Side-chain substitutions in a minibinder against an IclR family regulator

A phenylalanine projecting from a strand, with valines and glycines nearby, was the most distinctive residue of the target site. It belonged to an IclR family transcriptional regulator from Microbacteriaceae, against which a 73-residue helical minibinder was varied. All structures and outcomes described here were computed, and none was measured in a laboratory.

Target sequence: MATIKVLANARQLVDALAEHGPLSPAEAAELIRVPRPSVYRLAGALEAVDLVETLPDARIALSRRWLHLADAARSATTEWAGVDAVLDGIVDATGQTAFLSVPRANGAVCVAWSPGRGVGVLLLKPGRSLPYHAGAAGRVLLAFQQPDPEALIADAPLPALTPRTLVDADALRADIAATRKRGYSVSDEDVTVGIGALGVPVRDARGAVRASLSLSGFAEAIREAEEEYVGVLRDAVTRISPA

Starting binder: SNLETLTFKELMEILAEYYEELKDKIAKGERLKGLSIKEMRSLARQMEWILENPEKAGGNDLRSIIRFSERVF

Co-folded model of the target and the binder:
């Protein structure tokens, strides 16, 4: 079944606005690689349903309705009740940003987070998807077959986000094997240069891996405190009980 | 600050200024507020990467680094 193209283009516009903030129609057209008339049509359609708005300077912006939608999405999930307090506890203990991420078709999706105190740029934010092979959240899920890493490798080329991203199939397989053996994932500048992360699996009562619990910060801080931070994550994960 | 009104190019110019100042502070051993020299080196590598690869960052990513820099410089 073919993807509905107008929805795919609308997703691209919304994602560009989330990544860049308000954009002129010319800027948006360049970023998402569509003609300017298409941007006007997309923005008009999205504005008609209150998903974007036109600013006085003619730039397109995400509407404030997205704040309501985000709250509704957060409230709809009782599976992760109490997780915000666990994430806050990780931040209190480490100073590093903490994340809960779940497996989805196109990658690991952050569904809850608590911001740390030391880093201003983190590419993994609530609702943002990262490819499974990049970052601690995705690789710990791969290590525990959520999803099957061979299906991921066979499906499409692995995009490089940085020079350290594991894009070679054998390198990725080796990292997955190491992650499985030690019980936690290590991300070292493979999503964002200068940023490191650590991740552990979150299991349900039956032992099935349902999510990843991770933390991230400056790469040097993560490297220096790896053992300590893994201990914090392993302790914190015992307080998460997915329904 | 009024970062929401700045273009991507203007944000990159501000980032470049912070990057130059950060390199000077690292060379002098002068710490930013709440950061070790090693953490400052990680930040410097991040700034350098974005300056050399602007397509890898969005305007909101730049605003976040600049706001962080305003707090620690």
């Amino acid at each position: 079944m073919a993807t509905i193209k107008v929805l795919a283009n609308a997703r691209q516009l919304v994602d560009a606005l989330a990544e860049h903030g308000p954009l002129s129609p010319a800027e948006a057209a360049e970023l998402i690689r569509v003609p300017r008339p298409s941007v006007y049509r997309l923005a008009g359609a999205l504005e008609a349903v209150d998903l974007v708005e036109t600013l006085p300077d003619a730039r397109i912006a995400l509407s404030r309705r997205w704040l309501h939608l985000a709250d509704a999405a957060r409230s709809a999930t009782t599976e992760w009740a109490g997780v915000d307090a666990v994430l806050d506890g990780i931040v209190d203990a480490t100073g590093q940003t903490a994340f809960l991420s779940v497996p989805r078709a196109n990658g690991a999706v952050c569904v809850a987070w608590s911001p740390g105190r030391g880093v201003g740029v983190l590419l993994l934010k609530p609702g943002r998807s990262l490819p499974y092979h990049a970052g601690a959240a995705g690789r710990v899920l791969l290590a525990f077959q959520q999803p099957d890493p061979e299906a991921l490798i066979a499906d499409a080329p692995l995009p490089a986000l940085t020079p350290r991203t594991l894009v070679d199939a054998d390198a990725l397989r080796a990292d997955i094997a190491a992650t499985r053996k030690r019980g936690y994932s290590v991300s070292d500048e493979d999503v964002t240069v200068g940023i490191g992360a650590l991740g552990v699996p979150v299991r349900d009562a039956r032992g099935a891996v349902r999510a990843s619990l991770s933390l991230s910060g400056f790469a040097e801080a993560i490297r220096e405190a790896e053992e300590e931070y893994v201990g914090v994550l392993r302790d914190a994960v015992t307080r998460i009980s997915p329904a | 600050s009024n970062l929401e009104t700045l273009t991507f190019k203007e944000l990159m110019e501000i980032l470049a200024e912070y990057y130059e100042e950060l390199k000077d502070k690292i060379a002098k051993g002068e710490r930013l507020k709440g950061l070790s020299i090693k953490e400052m080196r990680s930040l410097a590598r991040q700034m350098e990467w974005i300056l050399e690869n602007p397509e890898k960052a969005g305007g909101n990513d730049l605003r976040s680094i600049i706001r962080f820099s305003e707090r620690v410089f």

The binder's second helix lay across that phenylalanine, target F218, while its third ran past target A18 to H20 and G118 to V121. Each step applied several binder substitutions to the running best, initially the starting design.

Step 1 combined K38→E and F68→N. Binder K38, in helix 2, had touched target E220 and formed a salt bridge with E224, while F68, in helix 3, had rested on target G118, V119 and F218. Predicted binding was reduced. The new glutamate sat near the like charge of target E220, and the asparagine touched target L122 instead of the original patch. Repulsion and lost aromatic packing probably outweighed a new salt bridge from binder D61 to target K125.

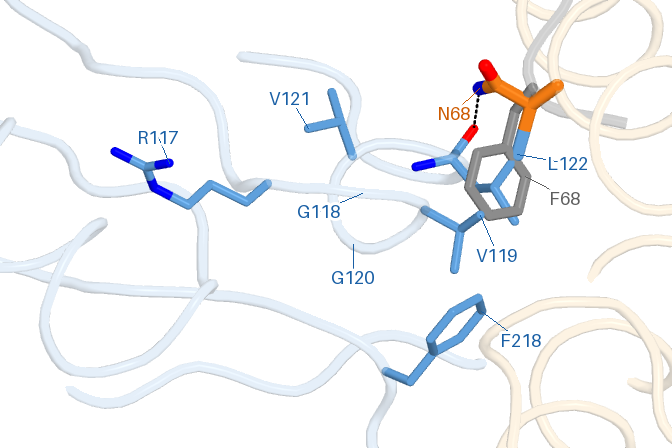
F68→N is shown near target G118, V119 and F218, with the old side chain gray, the new one orange and target residues blue. Here and below, any dashes link polar atoms that lie close in one sampled model; the text follows the consensus of the predictions, so the two can differ.

Step 2 introduced S42→I, D61→S and F68→M. Binder S42, in helix 2, had fitted against target G194 and F218 and hydrogen-bonded to the E220 backbone. D61, in helix 3, had lain near the like-charged target E19, and F68 on its nonpolar patch. The calculation strongly disfavored the variant and could not place it reliably. Isoleucine may have been too bulky for the serine's niche, although its effect was not isolated.

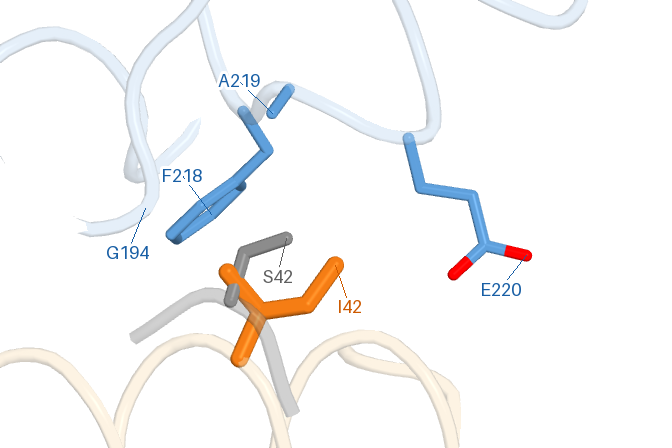
S42→I is shown beside target G194, F218 and E220.

Step 3 made K38→A, L43→F and S64→E. Binder K38 had paired with target E224, L43 in helix 2 had touched target F218, and S64 in helix 3 had bonded to the target G120 backbone. Predicted binding was improved, and all three substitutions were carried forward. The alanine still touched target E220, the phenylalanine spanned target V119 and F218, and the glutamate met target V119 and formed a salt bridge with K125. Broader nonpolar coverage, the new charge pair or both may have contributed.

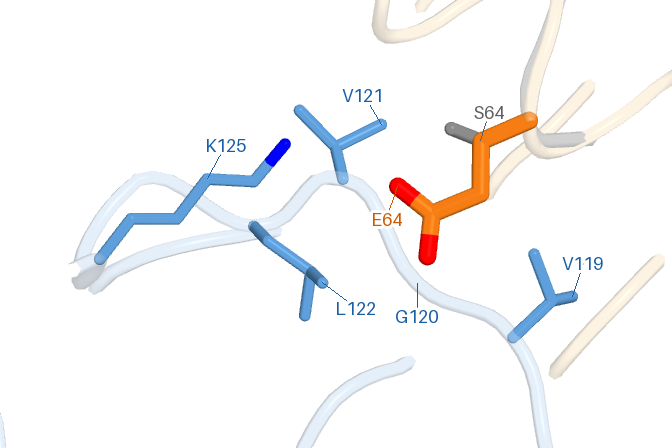
S64→E is shown with target V119, G120 and K125.

In step 4, E4→W and R45→H accompanied the reversion E64→S. The backbone of binder loop residue E4 had bonded to target R59. Binder R45, in helix 2, had formed salt bridges with target E189 and E220 despite the nearby R223, and binder E64 had engaged target V119 and K125. The set was computed to be unfavorable. Tryptophan added contact with target P22, serine touched target L122, and histidine met target V193 and hydrogen-bonded to E189. A short, mostly neutral histidine probably suited the acidic pair less well than arginine.

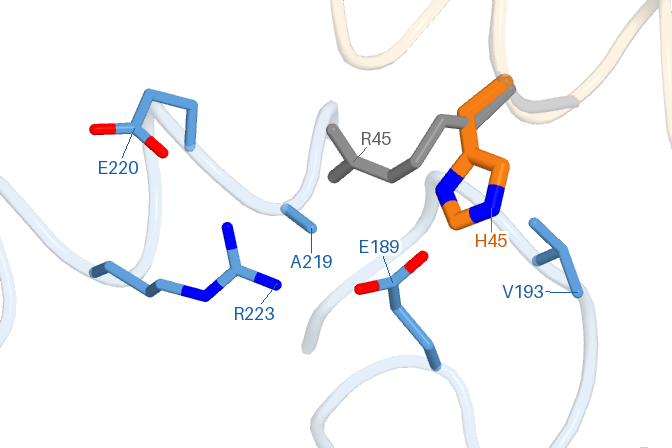
R45→H is shown among target E189, V193, E220 and R223.

Step 5 paired R45→W with F68→I, replacing the binder's partner for target E189 and E220 and its ring on target G118, V119 and F218. Predicted binding was greatly reduced. Tryptophan touched target V193 and hydrogen-bonded to E189 but offered no charge, while isoleucine only grazed target V119 to V121. Charge pairing and nonpolar packing appeared to have suffered together.

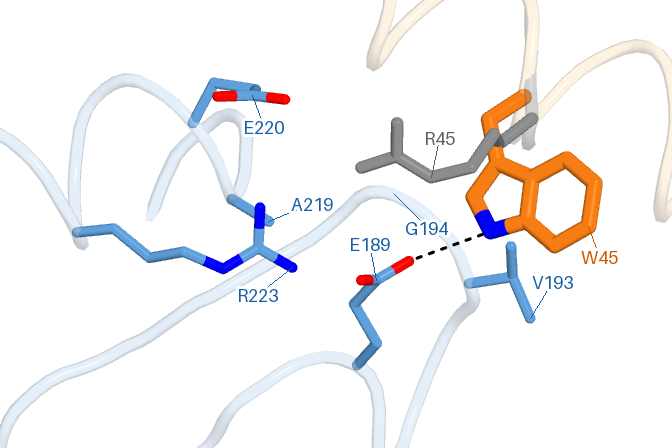
R45→W is shown with target E189, V193 and E220.

Step 6 comprised R45→K, R63→E and F68→Y. Binder R45 and F68 had held the contacts just described, and R63, in helix 3, had bonded to the target H20 backbone. The combination was predicted to be deleterious. Lysine kept the salt bridge to target E189 but not E220, the glutamate found no stable partner, and tyrosine preserved the ring's contacts. The lost polar interactions offered a likely explanation, though a cost from the added hydroxyl could not be excluded.

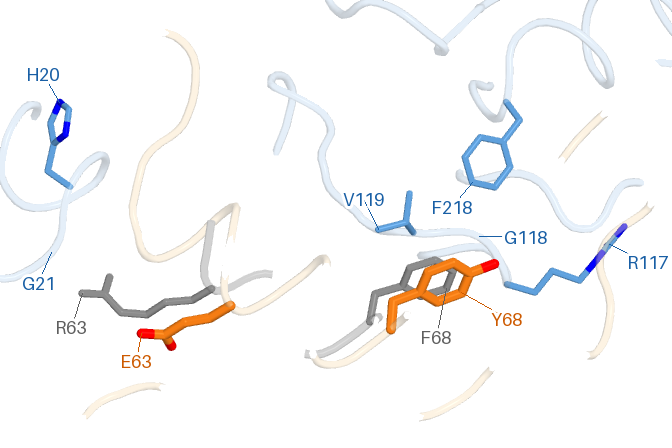
F68→Y and R63→E are shown with target H20, G118, V119 and F218.

Step 7 brought E39→M, K56→Y and E64→Y. Binder E39, in helix 2, had lain against target F218 and A221, loop residue K56 had bonded to the target L161 backbone, and E64 had paired with target K125. The calculation disfavored these substitutions. Methionine kept the same neighbours, binder Y56 only brushed target L161, and binder Y64 lay on target G120 and V121. The uncharged replacements apparently did not make up for the polar contacts they removed.

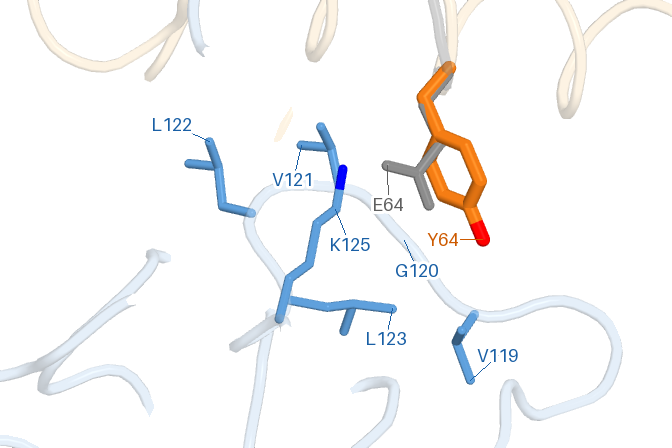
E64→Y is shown near target G120, V121 and K125.

Step 8 tested E39→D, S42→T and G59→Q. Binder E39 and S42 had both touched target F218, and the backbone of G59, in helix 3, had bonded to target E19 and H20. Predicted binding was reduced. Aspartate no longer reached target A221, threonine lost the bond to the target E220 backbone, and glutamine leaned on target H20 but gave up the bond to E19. Even one extra methyl group may have disturbed the serine's fit.

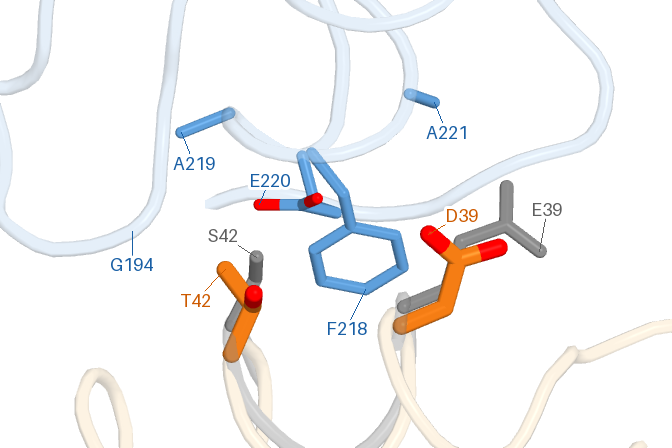
S42→T and E39→D are shown beside target F218, E220 and A221.

In step 9, E4→N, R45→Y and R63→S replaced residues that had engaged, respectively, target R59, the E189 and E220 pair, and H20. The result was computed to be highly unfavorable. Neither asparagine nor serine held a lasting contact, tyrosine scarcely reached target V193, and binder N60 lost its backbone bond to target E19. Removing both arginines plausibly loosened both interface helices.

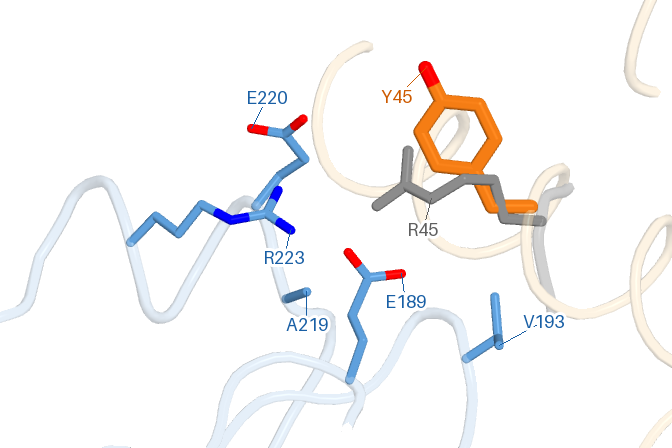
R45→Y is shown with target E189, V193 and E220.

Step 10 combined F43→D, Q46→Y and E64→F. Binder F43 had covered target V119 and F218, Q46 in helix 2 had touched target G120 and V121, and E64 had met target V119 and K125. These substitutions were predicted to be severely deleterious. No dependable arrangement of the complex emerged, so contacts could not explain the result, but a carboxylate facing nonpolar side chains was a plausible liability.

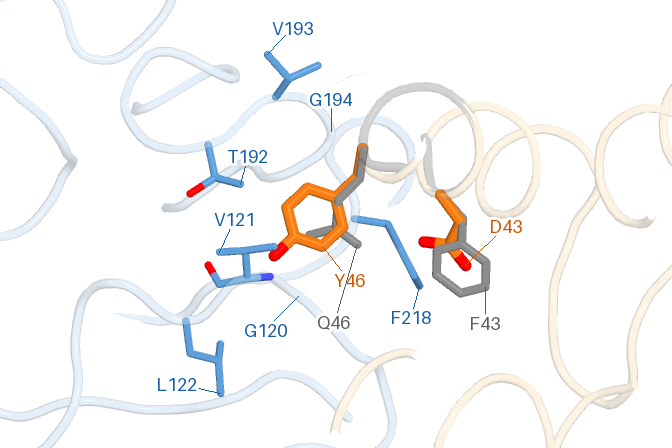
Q46→Y and F43→D are laid onto the earlier design's pose near target G120, V121 and F218.

Step 11 introduced Q46→L and G59→N. Binder Q46 had contacted target G120 and V121, and G59 had bonded through its backbone to target E19 and H20. The pair was favored by the calculation and entered the running best. Leucine lay against target V121 and I195, while asparagine added packing and hydrogen bonding to target H20. Each seemed to match its surroundings, one nonpolar and one polar, and the gain came even though binder R45 lost its salt bridge to target E220.

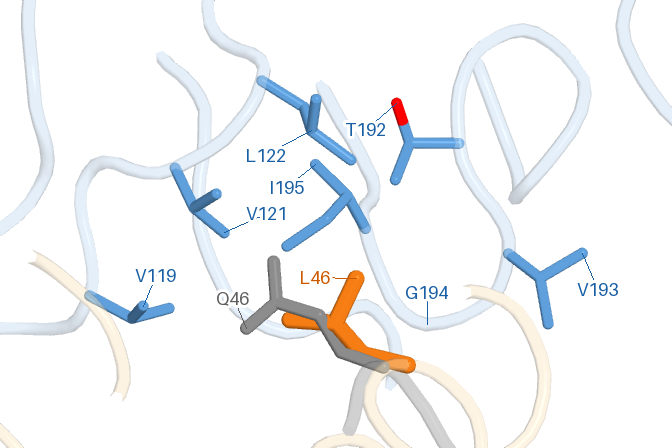
Q46→L is shown among target V119, V121 and I195.

Step 12 made F8→H, I50→L and D61→A. Binder F8, in helix 1, had by then no persistent contact, I50 in helix 2 had grazed target L122, and D61 had touched target V121 and L122 and paired with R128. The set was predicted to be beneficial and was carried forward. Histidine lightly touched target H20, alanine brushed target E19 and L122, and leucine had no regular partner, so direct contacts explained little. The benefit may have been indirect, since binder F43 regained target V119 and binder N59 recovered the backbone bond to target E19.

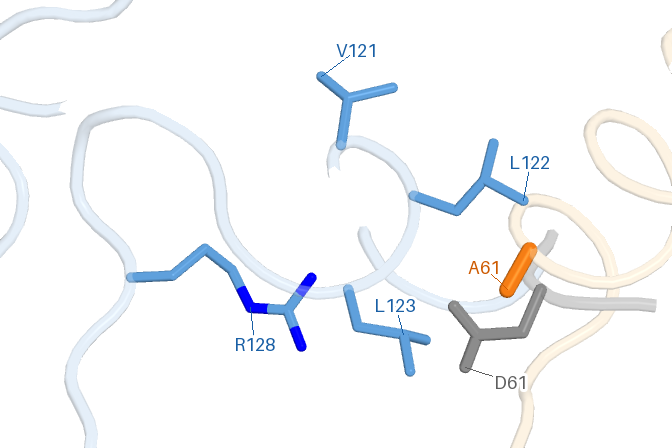
D61→A is shown with target V121, L122 and R128.

Step 13 restored two starting residues through A61→D and E64→S. Binder A61 had skimmed target E19 and L122, and E64 had formed its salt bridge with target K125. Predicted binding was essentially unchanged, and the running best was retained. Aspartate bonded to the target L122 backbone and serine to that of G120, while binder R45 regained target E220. These interactions may have offset the loss of the K125 pairing, which appeared dispensable in this setting.

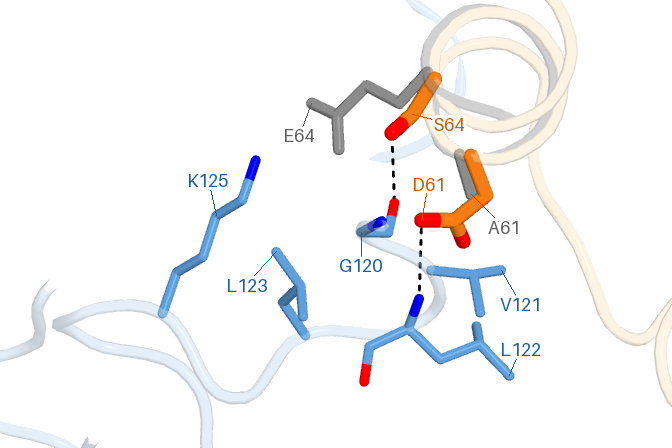
A61→D and E64→S are shown near target G120, L122 and K125.

Step 14 comprised S42→D, F43→I and K56→M. Binder S42 had nestled against target G194 and F218, F43 had spanned target V119 and F218, and K56 had bonded to the target L161 backbone. Predicted binding was sharply reduced. Aspartate bonded to the backbones of target A219 and E220 but left G194, isoleucine reached only target F218, and methionine made no hydrogen bond. Placing a charge in the serine's niche while shrinking the adjacent side chain probably cost more than the new bonding returned.

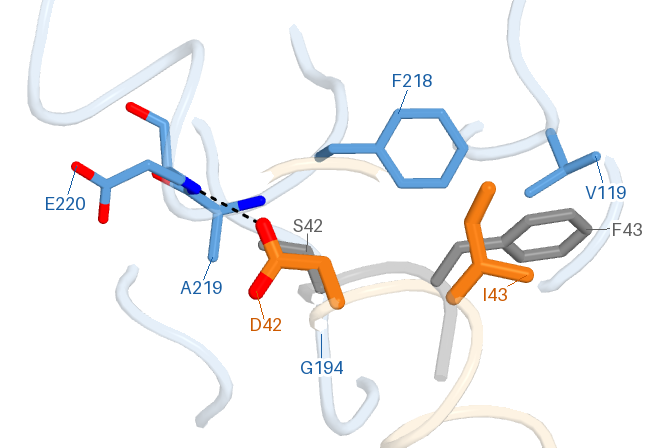
S42→D and F43→I are shown with target V119, G194, F218 and E220.

Step 15 tested H8→Q, S42→L and N59→L. Binder H8 had grazed target H20, S42 had sat by target G194 and F218, and N59 had bonded to target E19 and H20. The calculation strongly disfavored this variant, leaving its position on the target uncertain. As with isoleucine earlier, crowding at binder position 42 was a reasonable suspicion, though no contacts could confirm it.

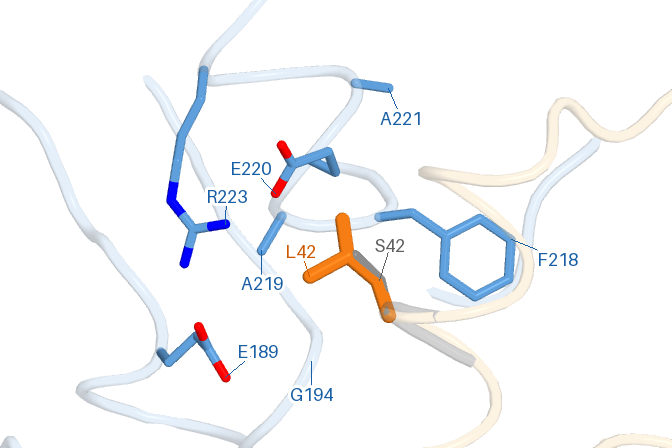
S42→L is laid onto the earlier design's pose beside target G194, F218 and E220.

Step 16 brought L35→S, K56→W and N60→V. Binder loop residue L35 had touched target F218, K56 had bonded to target L161, and N60, in helix 3, had bonded to the backbones of target A18 and E19. The outcome was computed to be unfavorable. Serine lost touch with the target, tryptophan lay against target K125, and valine contacted target E19 and H20 but lacked the bond to A18. Thinner coverage of target F218 and lost hydrogen bonds were the likely costs.

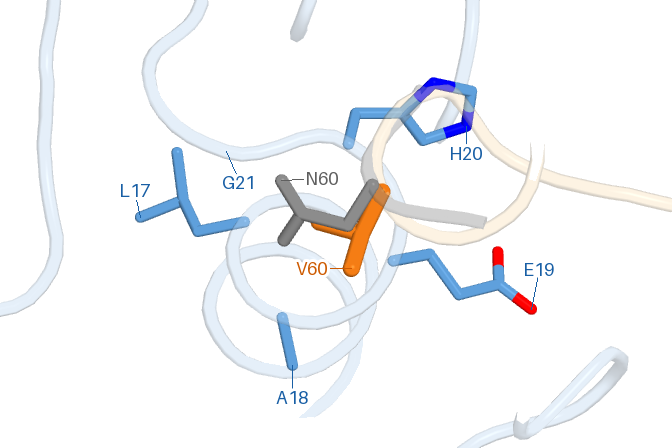
N60→V is shown with target A18, E19 and H20.

Step 17 combined A38→T, L46→M and I65→L. Binder A38 had touched target E220, L46 had loosely bordered target V119 and T192 to I195, and I65, in helix 3, had rested on target L122. Predicted binding was reduced. Threonine gained a hydrogen bond to target E224 and methionine packed against target V119, T192 and I195, but leucine only skimmed target V119 and L122, and binder F43 lost target V119. These mixed changes gave no clear explanation.

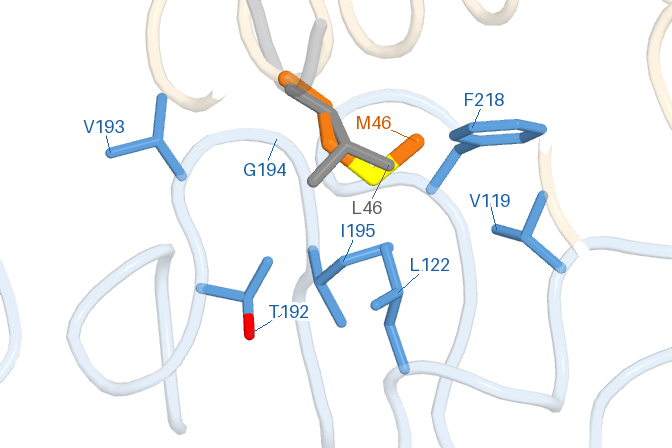
L46→M is shown among target V119, T192 and I195.

The best design overall was the product of step 12, with predicted binding greatly improved over the start and a confidently modelled interface. It carried F8→H, K38→A, L43→F, Q46→L, I50→L, G59→N, D61→A and S64→E.

Final binder: SNLETLTHKELMEILAEYYEELKDKIAKGERLKGLSIAEMRSFARLMEWLLENPEKAGNNALREIIRFSERVF

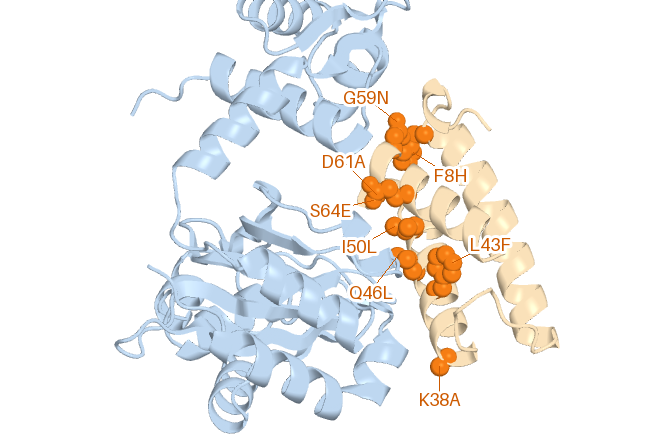
The final complex is shown with the target pale blue, the binder pale orange and side chains that differ from the start as orange spheres.

Because substitutions always came in groups, the preferences at single positions remained inferences. The predictions favored a binder that surrounded target F218 with L35, E39, S42, F43 and F68, with both phenylalanines extending to target V119. Nonpolar support came from binder L46 and I65, and from W49, which lay on target T162, T192 and V193 and was never varied. Around this centre, the calculation favored arginine at binder position 45 facing target E189, and hydrogen-bonding residues at 56, 59, 60 and 63 to engage target L161 and A18 to H20. Alanine sufficed at binder position 38, while positions 61 and 64 accepted either alanine with glutamate or aspartate with serine. The predictions argued against an acid at binder position 38 or 43, anything larger than serine at 42, an aromatic residue at 45, and loss of the ring at 68.